Mutations in a minibinder against a Deinococcus acetyltransferase

A tryptophan set in a strand was the most distinctive residue of this site, which spanned strands, loops and helices of a GCN5-related N-acetyltransferase from Deinococcus. All structures and outcomes reflected a computational view of the interface, with nothing measured in a laboratory.

Target sequence: MQFLSRGGPAHNTPEAWATYVEALNATPNRVNWAVLRGGVAVGRISFSEVRPADRWAEIGTMLLPAAQGAGVNPEAKWLLMTRAFEELGAGRVHFKVDARNARSLRAVEKIGAVREGTLRGYQVRPDGYARDSVMFSVLRAEWPDVRARLLARLNPA

Starting 63-residue binder: MKYLAVIVDLSEIEGKSPKEIFEILSKKVLEGSKLSPEERKVVEKLIKKEELVFLVRVKKRKN

A model of the two together, with the target as the first chain:
């Protein structure tokens, strides 16, 4: 079914999102979580591709149109990076940020992710805008410092 | 994953309204998390505003 691989669940209900996420989790090299806000499913976050031979994982997101443009929660990315580096033994994790989202760009730089470049016209949005995506990465050697920065943000003095 | 991530049985959310699901997930976070009194106040405030975000997985079925 085409939207199970690309577009989403059959209905916009939490149970349909959970079922969809578990179907995606049956595919090797992927792990997905439903993202709920106010009891309403607003998308998923995932390890969208894992390359064990190359020791890296990509974190991906798919947000419903109503939630798009709100940015991606850096805390959710932190949780997935913990899993990648501490459970899966990754040497690298990477993800993409909308080049127009200055708030998110600053947030990921503040935690120590390294900007690698801009993928121009990389992703066509539903409104037809071809999004430029900024690639950021964290290497395993950098993870202890990145983790410490994120934990400090979550537990302010 | 301990903070803001929740694992549920599908039967817990099946057929429930968004408000009911939000209440179920909020209860799991408040009961299952090691929150300081200060953190608990912040989480409770976000719950009252219905703004807390959850990462949710469903327990795997062995069948």
């Amino acid at each position: 079914m085409q939207f199970l691989s690309r577009g989403g669940p059959a209905h916009n209900t939490p149970e349909a999102w959970a079922t969809y996420v578990e179907a995606l989790n049956a595919t090797p090299n992927r792990v997905n979580w439903a993202v709920l806000r106010g009891g309403v499913a607003v998308g998923r976050i995932s390890f969208s591709e894992v390359r064990p031979a190359d020791r890296w994982a990509e974190i991906g997101t798919m947000l419903l149109p109503a939630a798009q443009g709100a940015g991606v929660n850096p805390e959710a990315k932190w949780l997935l990076m913990t899993r990648a580096f501490e459970e899966l033994g990754a040497g690298r994790v990477h993800f993409k940020v909308d080049a127009r989202n200055a708030r998110s760009l600053r947030a990921v730089e503040k935690i120590g992710a390294v900007r690698e470049g801009t993928l121009r016209g990389y992703q066509v949005r539903p409104d037809g805008y071809a999004r430029d995506s900024v690639m950021f990465s964290v290497l395993r050697a950098e993870w202890p410092d990145v983790r410490a920065r994120l934990l400090a943000r979550l537990n302010p003095a | 994953m301990k903070y803001l991530a929740v694992i549920v049985d599908l039967s817990e959310i099946e057929g429930k309204s968004p408000k009911e699901i939000f209440e179920i997930l909020s209860k799991k976070v408040l009961e299952g998390s090691k929150l300081s009194p200060e953190e608990r106040k912040v989480v409770e405030k976000l719950i009252k505003k219905e703004e807390l975000v959850f990462l949710v997985r469903v327990k795997k079925r062995k069948n």

Initially, the binder's second strand paired with the target's, forming backbone hydrogen bonds from Phe54 to target Leu36 and from Val56 to target Ala34. Between them, binder Leu55 lay against target Trp33. Each candidate introduced mutations into the current lead, the best binder so far, and was compared with it. Residues below belong to the binder unless assigned to the target.

Candidate 1. Phenylalanine 22 to leucine, valine 53 to isoleucine and leucine 55 to isoleucine amounted to a predicted setback. Phe22, in the first helix, had touched target Gly38. On the strand, Val53 had met target Arg37, and Leu55 target Trp33, Val35, Ile45 and Leu79. The mutant could not be placed reliably. All three residues stayed hydrophobic, suggesting that shape mattered somewhere among them. The starting binder remained the lead.

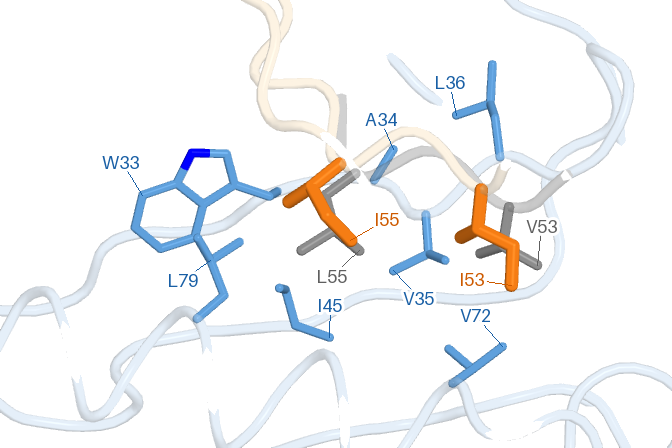
Leucine 55 to isoleucine and valine 53 to isoleucine near target Trp33, Val35 and Leu79, with old side chains gray, new ones orange and target residues blue. Only one of the repeated predictions is pictured each time, with dashes for its possible hydrogen bonds; only those that persist from model to model count as bonds in the text.

Candidate 2. With proline 18 to leucine and phenylalanine 54 to arginine, binding was expected to be poorer. Pro18 had rested on target Val40 from the first helix, and Phe54 had paired with target Leu36. No dependable complex emerged. Arginine can make the same backbone bond, so the cause might have been its charge or the loss of the rigid proline.

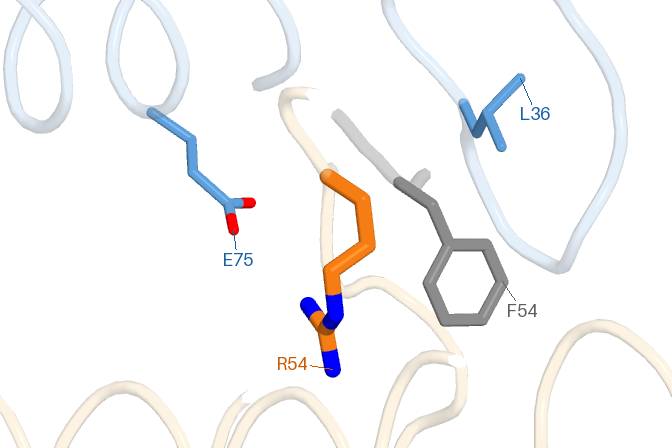
Phenylalanine 54 to arginine, with target Leu36 and Glu75.

Candidate 3. After phenylalanine 22 to tyrosine, leucine 52 to threonine and valine 56 to serine, predicted affinity was lower. Phe22 had contacted target Gly38, and loop residue Leu52 had only grazed it. Val56 had bonded to target Ala34 and leaned on target Leu36. The new arrangement was uncertain, but serine, being small, polar and less inclined to form strands, plausibly suited that spot poorly.

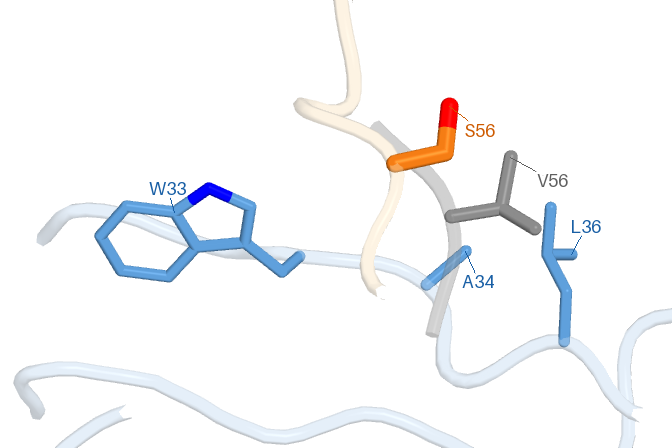
Valine 56 to serine, with target Trp33, Ala34 and Leu36.

Candidate 4. For the variant with alanine 5 to proline, glutamate 14 to lysine and valine 56 to isoleucine, the modelled interface bound far better. Loop residue Ala5 had made no lasting contact, whereas Pro5 settled against target Trp33 and Arg83. Ile56 kept its predecessor's contacts and added nonpolar contact with target Ala34. Lys14 remained marginal, though it removed a like charge near target Glu15. Elsewhere, Glu38 and Glu39 of the second helix gained salt bridges to target Arg147. Proline's fit against an aromatic ring may have helped, but no mutation was tested alone. All three entered the new lead.

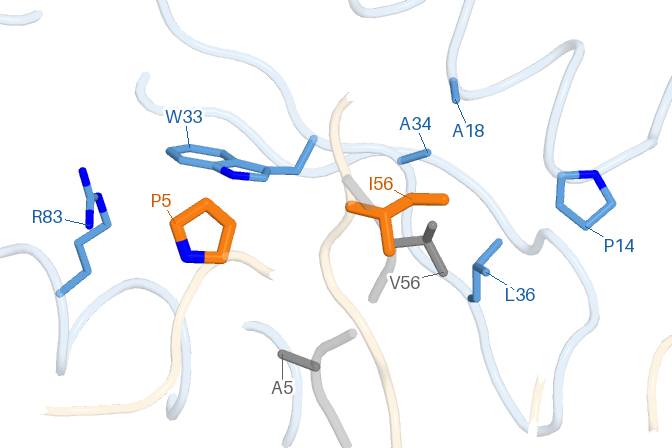
Valine 56 to isoleucine and alanine 5 to proline, with target Trp33, Ala34, Leu36 and Arg83.

Candidate 5. Phenylalanine 22 to proline, lysine 41 to leucine and lysine 45 to arginine left predicted affinity greatly diminished. Pro22 touched target Gly39 as well as Gly38, but Pro18 lost target Val40 and Ile21 lost target Pro14, perhaps because proline distorted the first helix. In the second helix, Arg45 traded lysine's hydrogen bonds to target Asn155 and Pro156 for one to the backbone of target Leu154. Position 41 stayed peripheral.

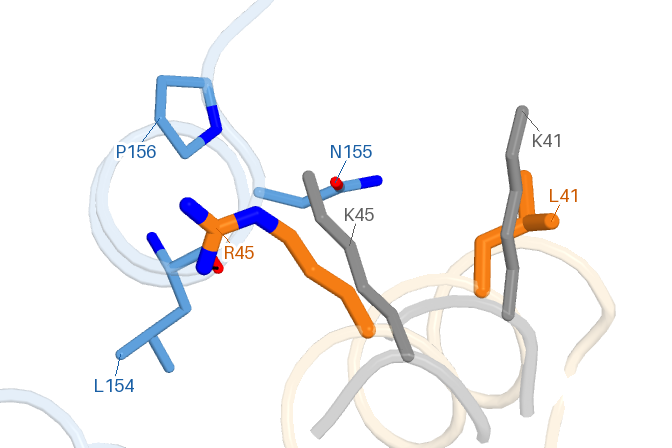
Lysine 45 to arginine and lysine 41 to leucine, with target Leu154, Asn155 and Pro156.

Candidate 6. Isoleucine 21 to serine, glutamate 50 to asparagine and arginine 57 to phenylalanine were together a large predicted setback. Ser21 gave up isoleucine's contacts with target Pro14 and Gly39. On the strand, Phe57 still met target Trp33 but lost target Val31 and the salt bridge to target Glu22. Loop position 50 hardly engaged either way. New contacts near the binder's amino terminus apparently could not offset these losses and that of the Glu38 salt bridge.

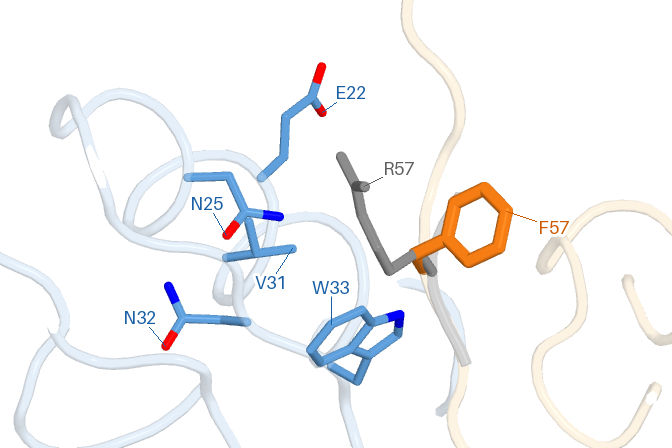
Arginine 57 to phenylalanine, with target Glu22, Val31 and Trp33.

Candidate 7. With phenylalanine 22 to leucine and leucine 55 to glutamine, binding was expected to be far poorer. Phe22 had touched only target Gly38, while Leu55 had nestled among target Trp33, Val35, Ile45, Ala76, Leu79 and Leu80. No credible binding mode was found. Burying a polar amide in that hydrophobic pocket seemed the likelier cost.

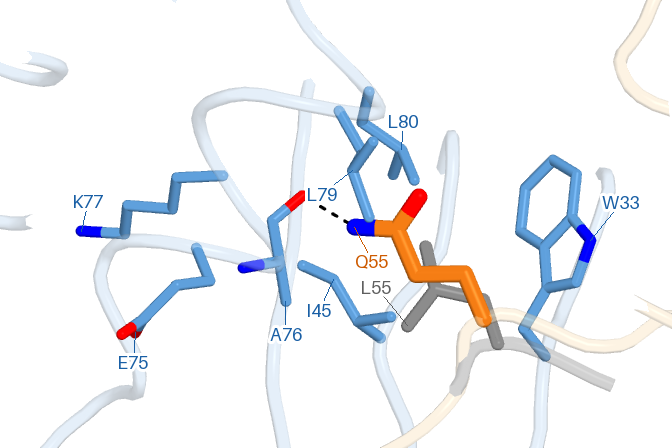
Leucine 55 to glutamine, with target Trp33, Ile45, Leu79 and Leu80.

Candidate 8. After glutamate 39 to phenylalanine and leucine 55 to isoleucine, computed affinity was much lower. Glu39 had lain against target Trp78 and formed a salt bridge with target Arg147, which phenylalanine cannot do. Isoleucine branches closer to the backbone than leucine and may have fitted the pocket less well. With the complex unresolved, these effects could not be separated.

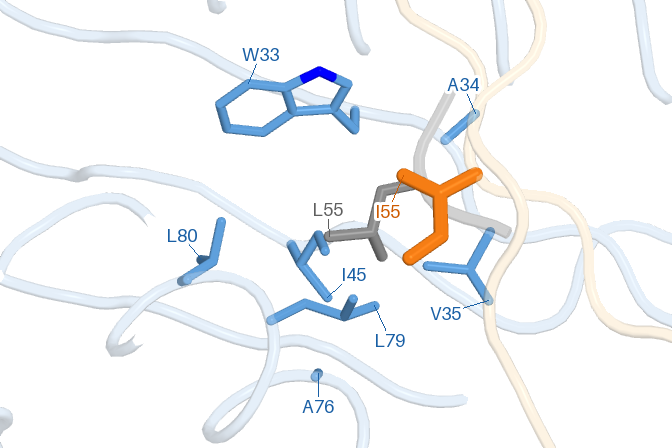
Leucine 55 to isoleucine, with target Trp33, Val35, Ile45 and Leu79.

Candidate 9. The variant with isoleucine 21 to glutamine, phenylalanine 22 to tryptophan and leucine 46 to phenylalanine was predicted to bind far worse. The original residues had met target Pro14 and Gly39, target Gly38, and target Glu75, respectively. The mutant's position was left in doubt. A polar residue at 21 again accompanied a decline, although the larger rings might also have crowded the binder's helices.

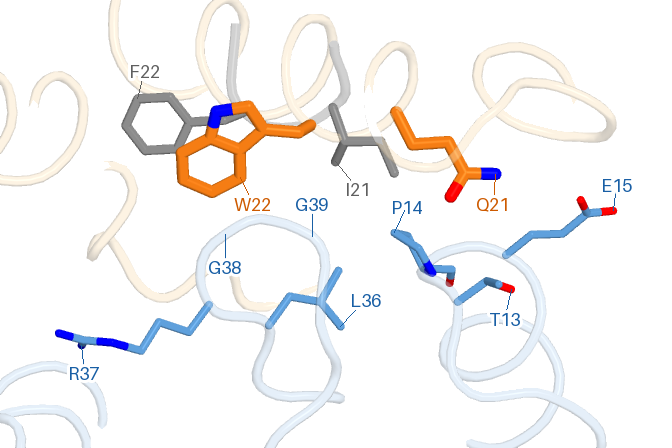
Phenylalanine 22 to tryptophan and isoleucine 21 to glutamine, with target Pro14, Gly38 and Gly39.

Candidate 10. Valine 53 to threonine and isoleucine 56 to leucine diminished predicted affinity relative to the current lead. Thr53 kept the backbone bond to target Glu75 and added a side-chain bond, but lost valine's contacts with target Arg37, Val72 and Ala76. Leu56 reproduced isoleucine's contacts, while Val42 parted from target Leu151 and Leu154. The added hydrogen bond apparently did not repay the lost packing.

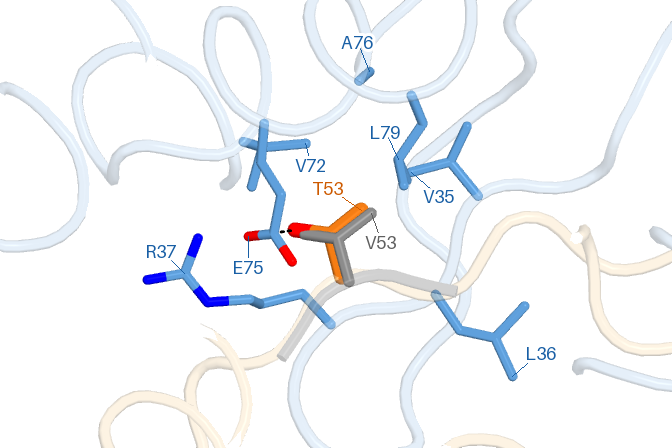
Valine 53 to threonine, with target Arg37, Val72, Glu75 and Ala76.

Candidate 11. Proline 18 to leucine and serine 36 to aspartate made for a large predicted setback. Loop residue Asp36 formed a salt bridge with target Arg147, which serine had scarcely reached. However, Leu18 only brushed target Gly39 and Val40, where proline had sat closely, and Ile21 also lost target Gly39. Loosening of the first helix probably outweighed the added charge pair.

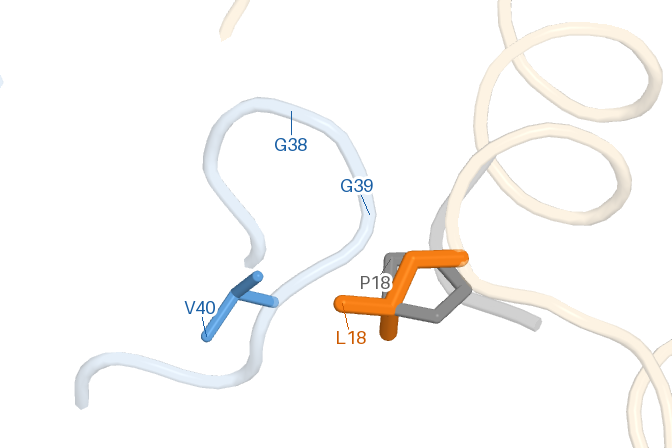
Proline 18 to leucine, with target Gly38, Gly39 and Val40.

Candidate 12. With leucine 10 to histidine and glutamate 39 to tyrosine, binding was expected to be much poorer. Loop residue Leu10 had lain against target Glu15, and Glu39 against target Trp78 and Arg147. No trustworthy placement was obtained. As with phenylalanine, an aromatic ring at 39 seemed a poor substitute for the acid, though histidine may have contributed.

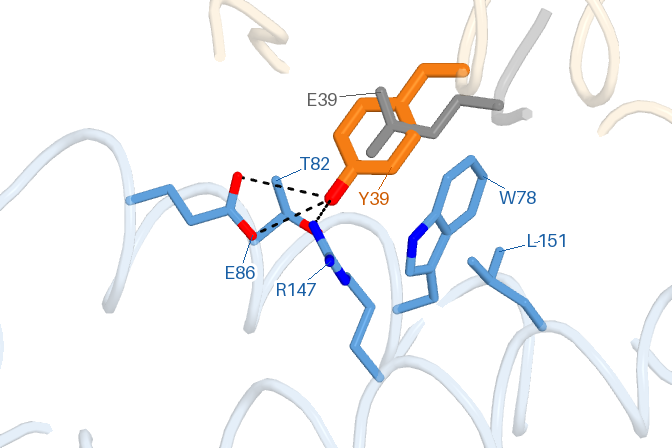
Glutamate 39 to tyrosine, with target Trp78 and Arg147.

Candidate 13. After phenylalanine 22 to valine and leucine 52 to methionine, predicted affinity was about the same. Val22 still touched target Gly38, and Met52, like leucine, skimmed the surface. Nearby, Glu51 exchanged its salt bridge with target Arg37 for a backbone hydrogen bond. Position 22 thus appeared not to need a ring, so earlier declines could not simply be blamed on its loss. The lead was unchanged.

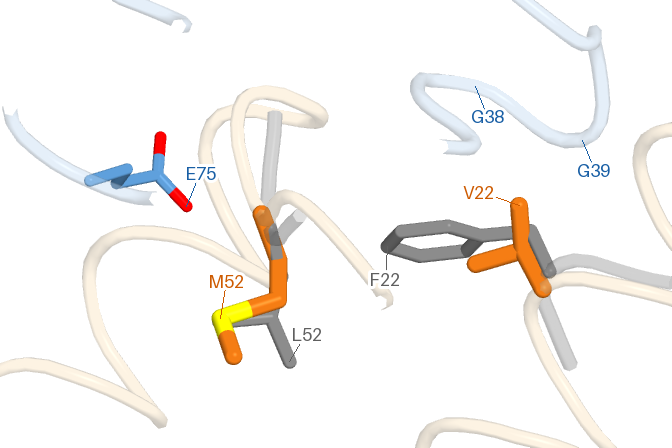
Leucine 52 to methionine and phenylalanine 22 to valine, with target Gly38, Gly39 and Glu75.

Candidate 14. For the variant with isoleucine 13 to tryptophan, proline 18 to alanine and glutamate 38 to methionine, the modelled interface bound far worse. Loop residue Ile13 had met target Pro14, Pro18 had met target Gly39 and Val40, and Glu38 had paired with target Arg147. The complex was poorly defined. Added bulk, lost rigidity or lost charge could each have been responsible.

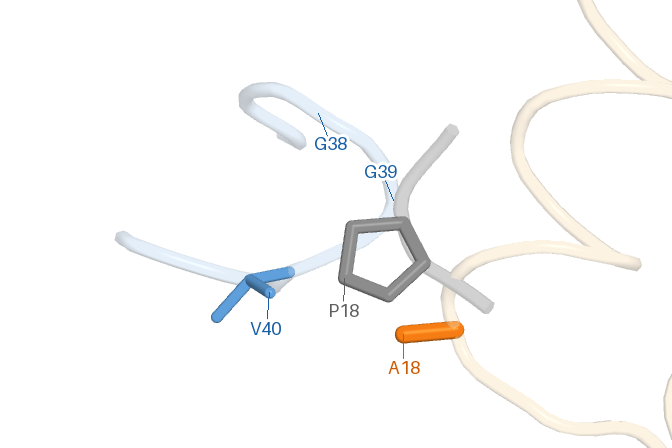
Proline 18 to alanine, with target Gly38, Gly39 and Val40.

Candidate 15. Isoleucine 13 to valine and glutamate 39 to proline sharply diminished predicted affinity. No firm placement remained to show whether the shorter Val13 still reached target Pro14. Proline could not keep the salt bridge to target Arg147 and may have disturbed the second helix, making it the more probable cause.

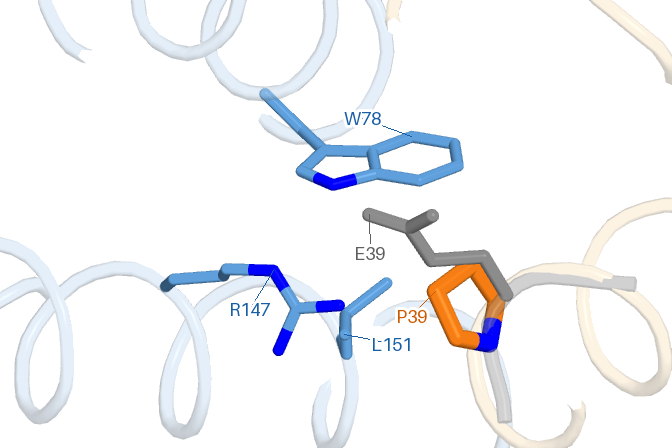
Glutamate 39 to proline, with target Trp78, Arg147 and Leu151.

Candidate 16. Proline 5 to lysine, glutamate 38 to arginine and glutamate 39 to glutamine were a major predicted setback. Lys5 lost target Arg83 and scarcely reached target Trp33. Neither Arg38 nor Gln39 held a steady contact, so the salt bridges to target Arg147 vanished. The binder shifted, with Val42 leaving target Leu151, Leu154 and Asn155, and Tyr3 finding target Val72 and Glu75. Positive charges introduced near target arginines plausibly encouraged the move.

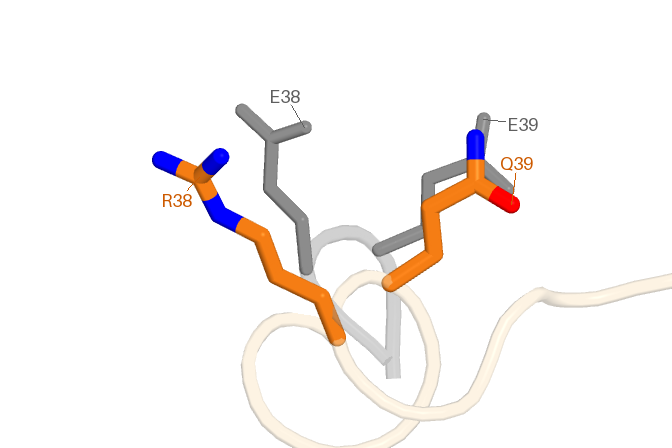
Glutamate 39 to glutamine and glutamate 38 to arginine, with the old binder laid onto the new pose and no target residue close enough to draw.

Candidate 17. With leucine 4 to glutamine and isoleucine 7 to aspartate, binding was expected to be far better. Loop residue Gln4 touched target Leu79 as leucine had, and position 7, in the first strand, had no steady target contact before or after. Tyr3 gained target Trp78 and Val58 gained target Glu22, but Arg57 lost target Val31 and approached the like charge of target Arg83. These contacts did not clearly explain the gain. Both mutations were kept.

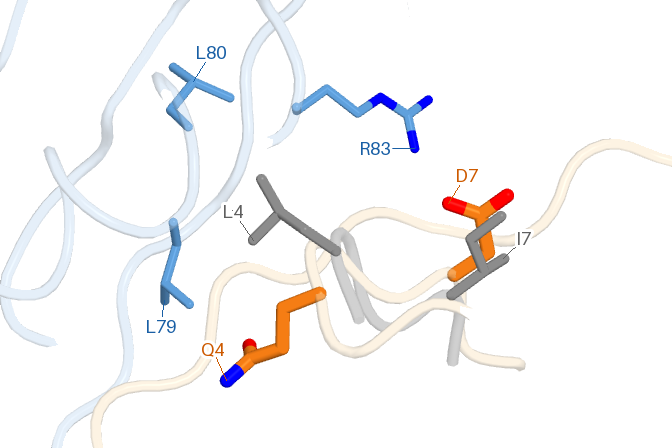
Leucine 4 to glutamine and isoleucine 7 to aspartate, with target Leu79, Leu80 and Arg83.

Candidate 17 was the best overall, with a confidently modelled interface and far better predicted binding than the start. It carried Gln4, Pro5, Asp7, Lys14 and Ile56.

Final sequence: MKYQPVDVDLSEIKGKSPKEIFEILSKKVLEGSKLSPEERKVVEKLIKKEELVFLIRVKKRKN

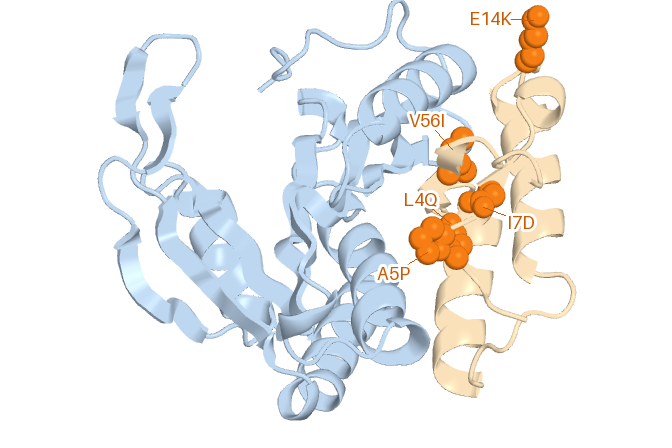
The final complex, with the target pale blue, the binder pale orange and side chains that differ from the start as orange spheres.

Because mutations always came in groups, the preferences of individual positions remained inferences. The predictions favored a binder strand paired with target Ala34 and Leu36, with leucine at 55 in the hydrophobic pocket beside target Trp33, valine at 53 and isoleucine at 56. Around it, they favored proline at 5 against target Trp33 and Arg83, glutamates at 38 and 39 facing target Arg147, and Pro18 and Ile21 against target Val40, Pro14 and Gly39. Polar residues at 4 and 7 were compatible with the best predicted binding, and positions 22 and 52 tolerated valine and methionine.

The predictions disfavored variants with polar residues at 21, 53, 55 or 56, isoleucine at 55, any tested replacement of Pro18, proline introduced into a helix, or loss of the acids facing target Arg147. A new hydrogen bond or salt bridge did not rescue variants that gave up close nonpolar packing.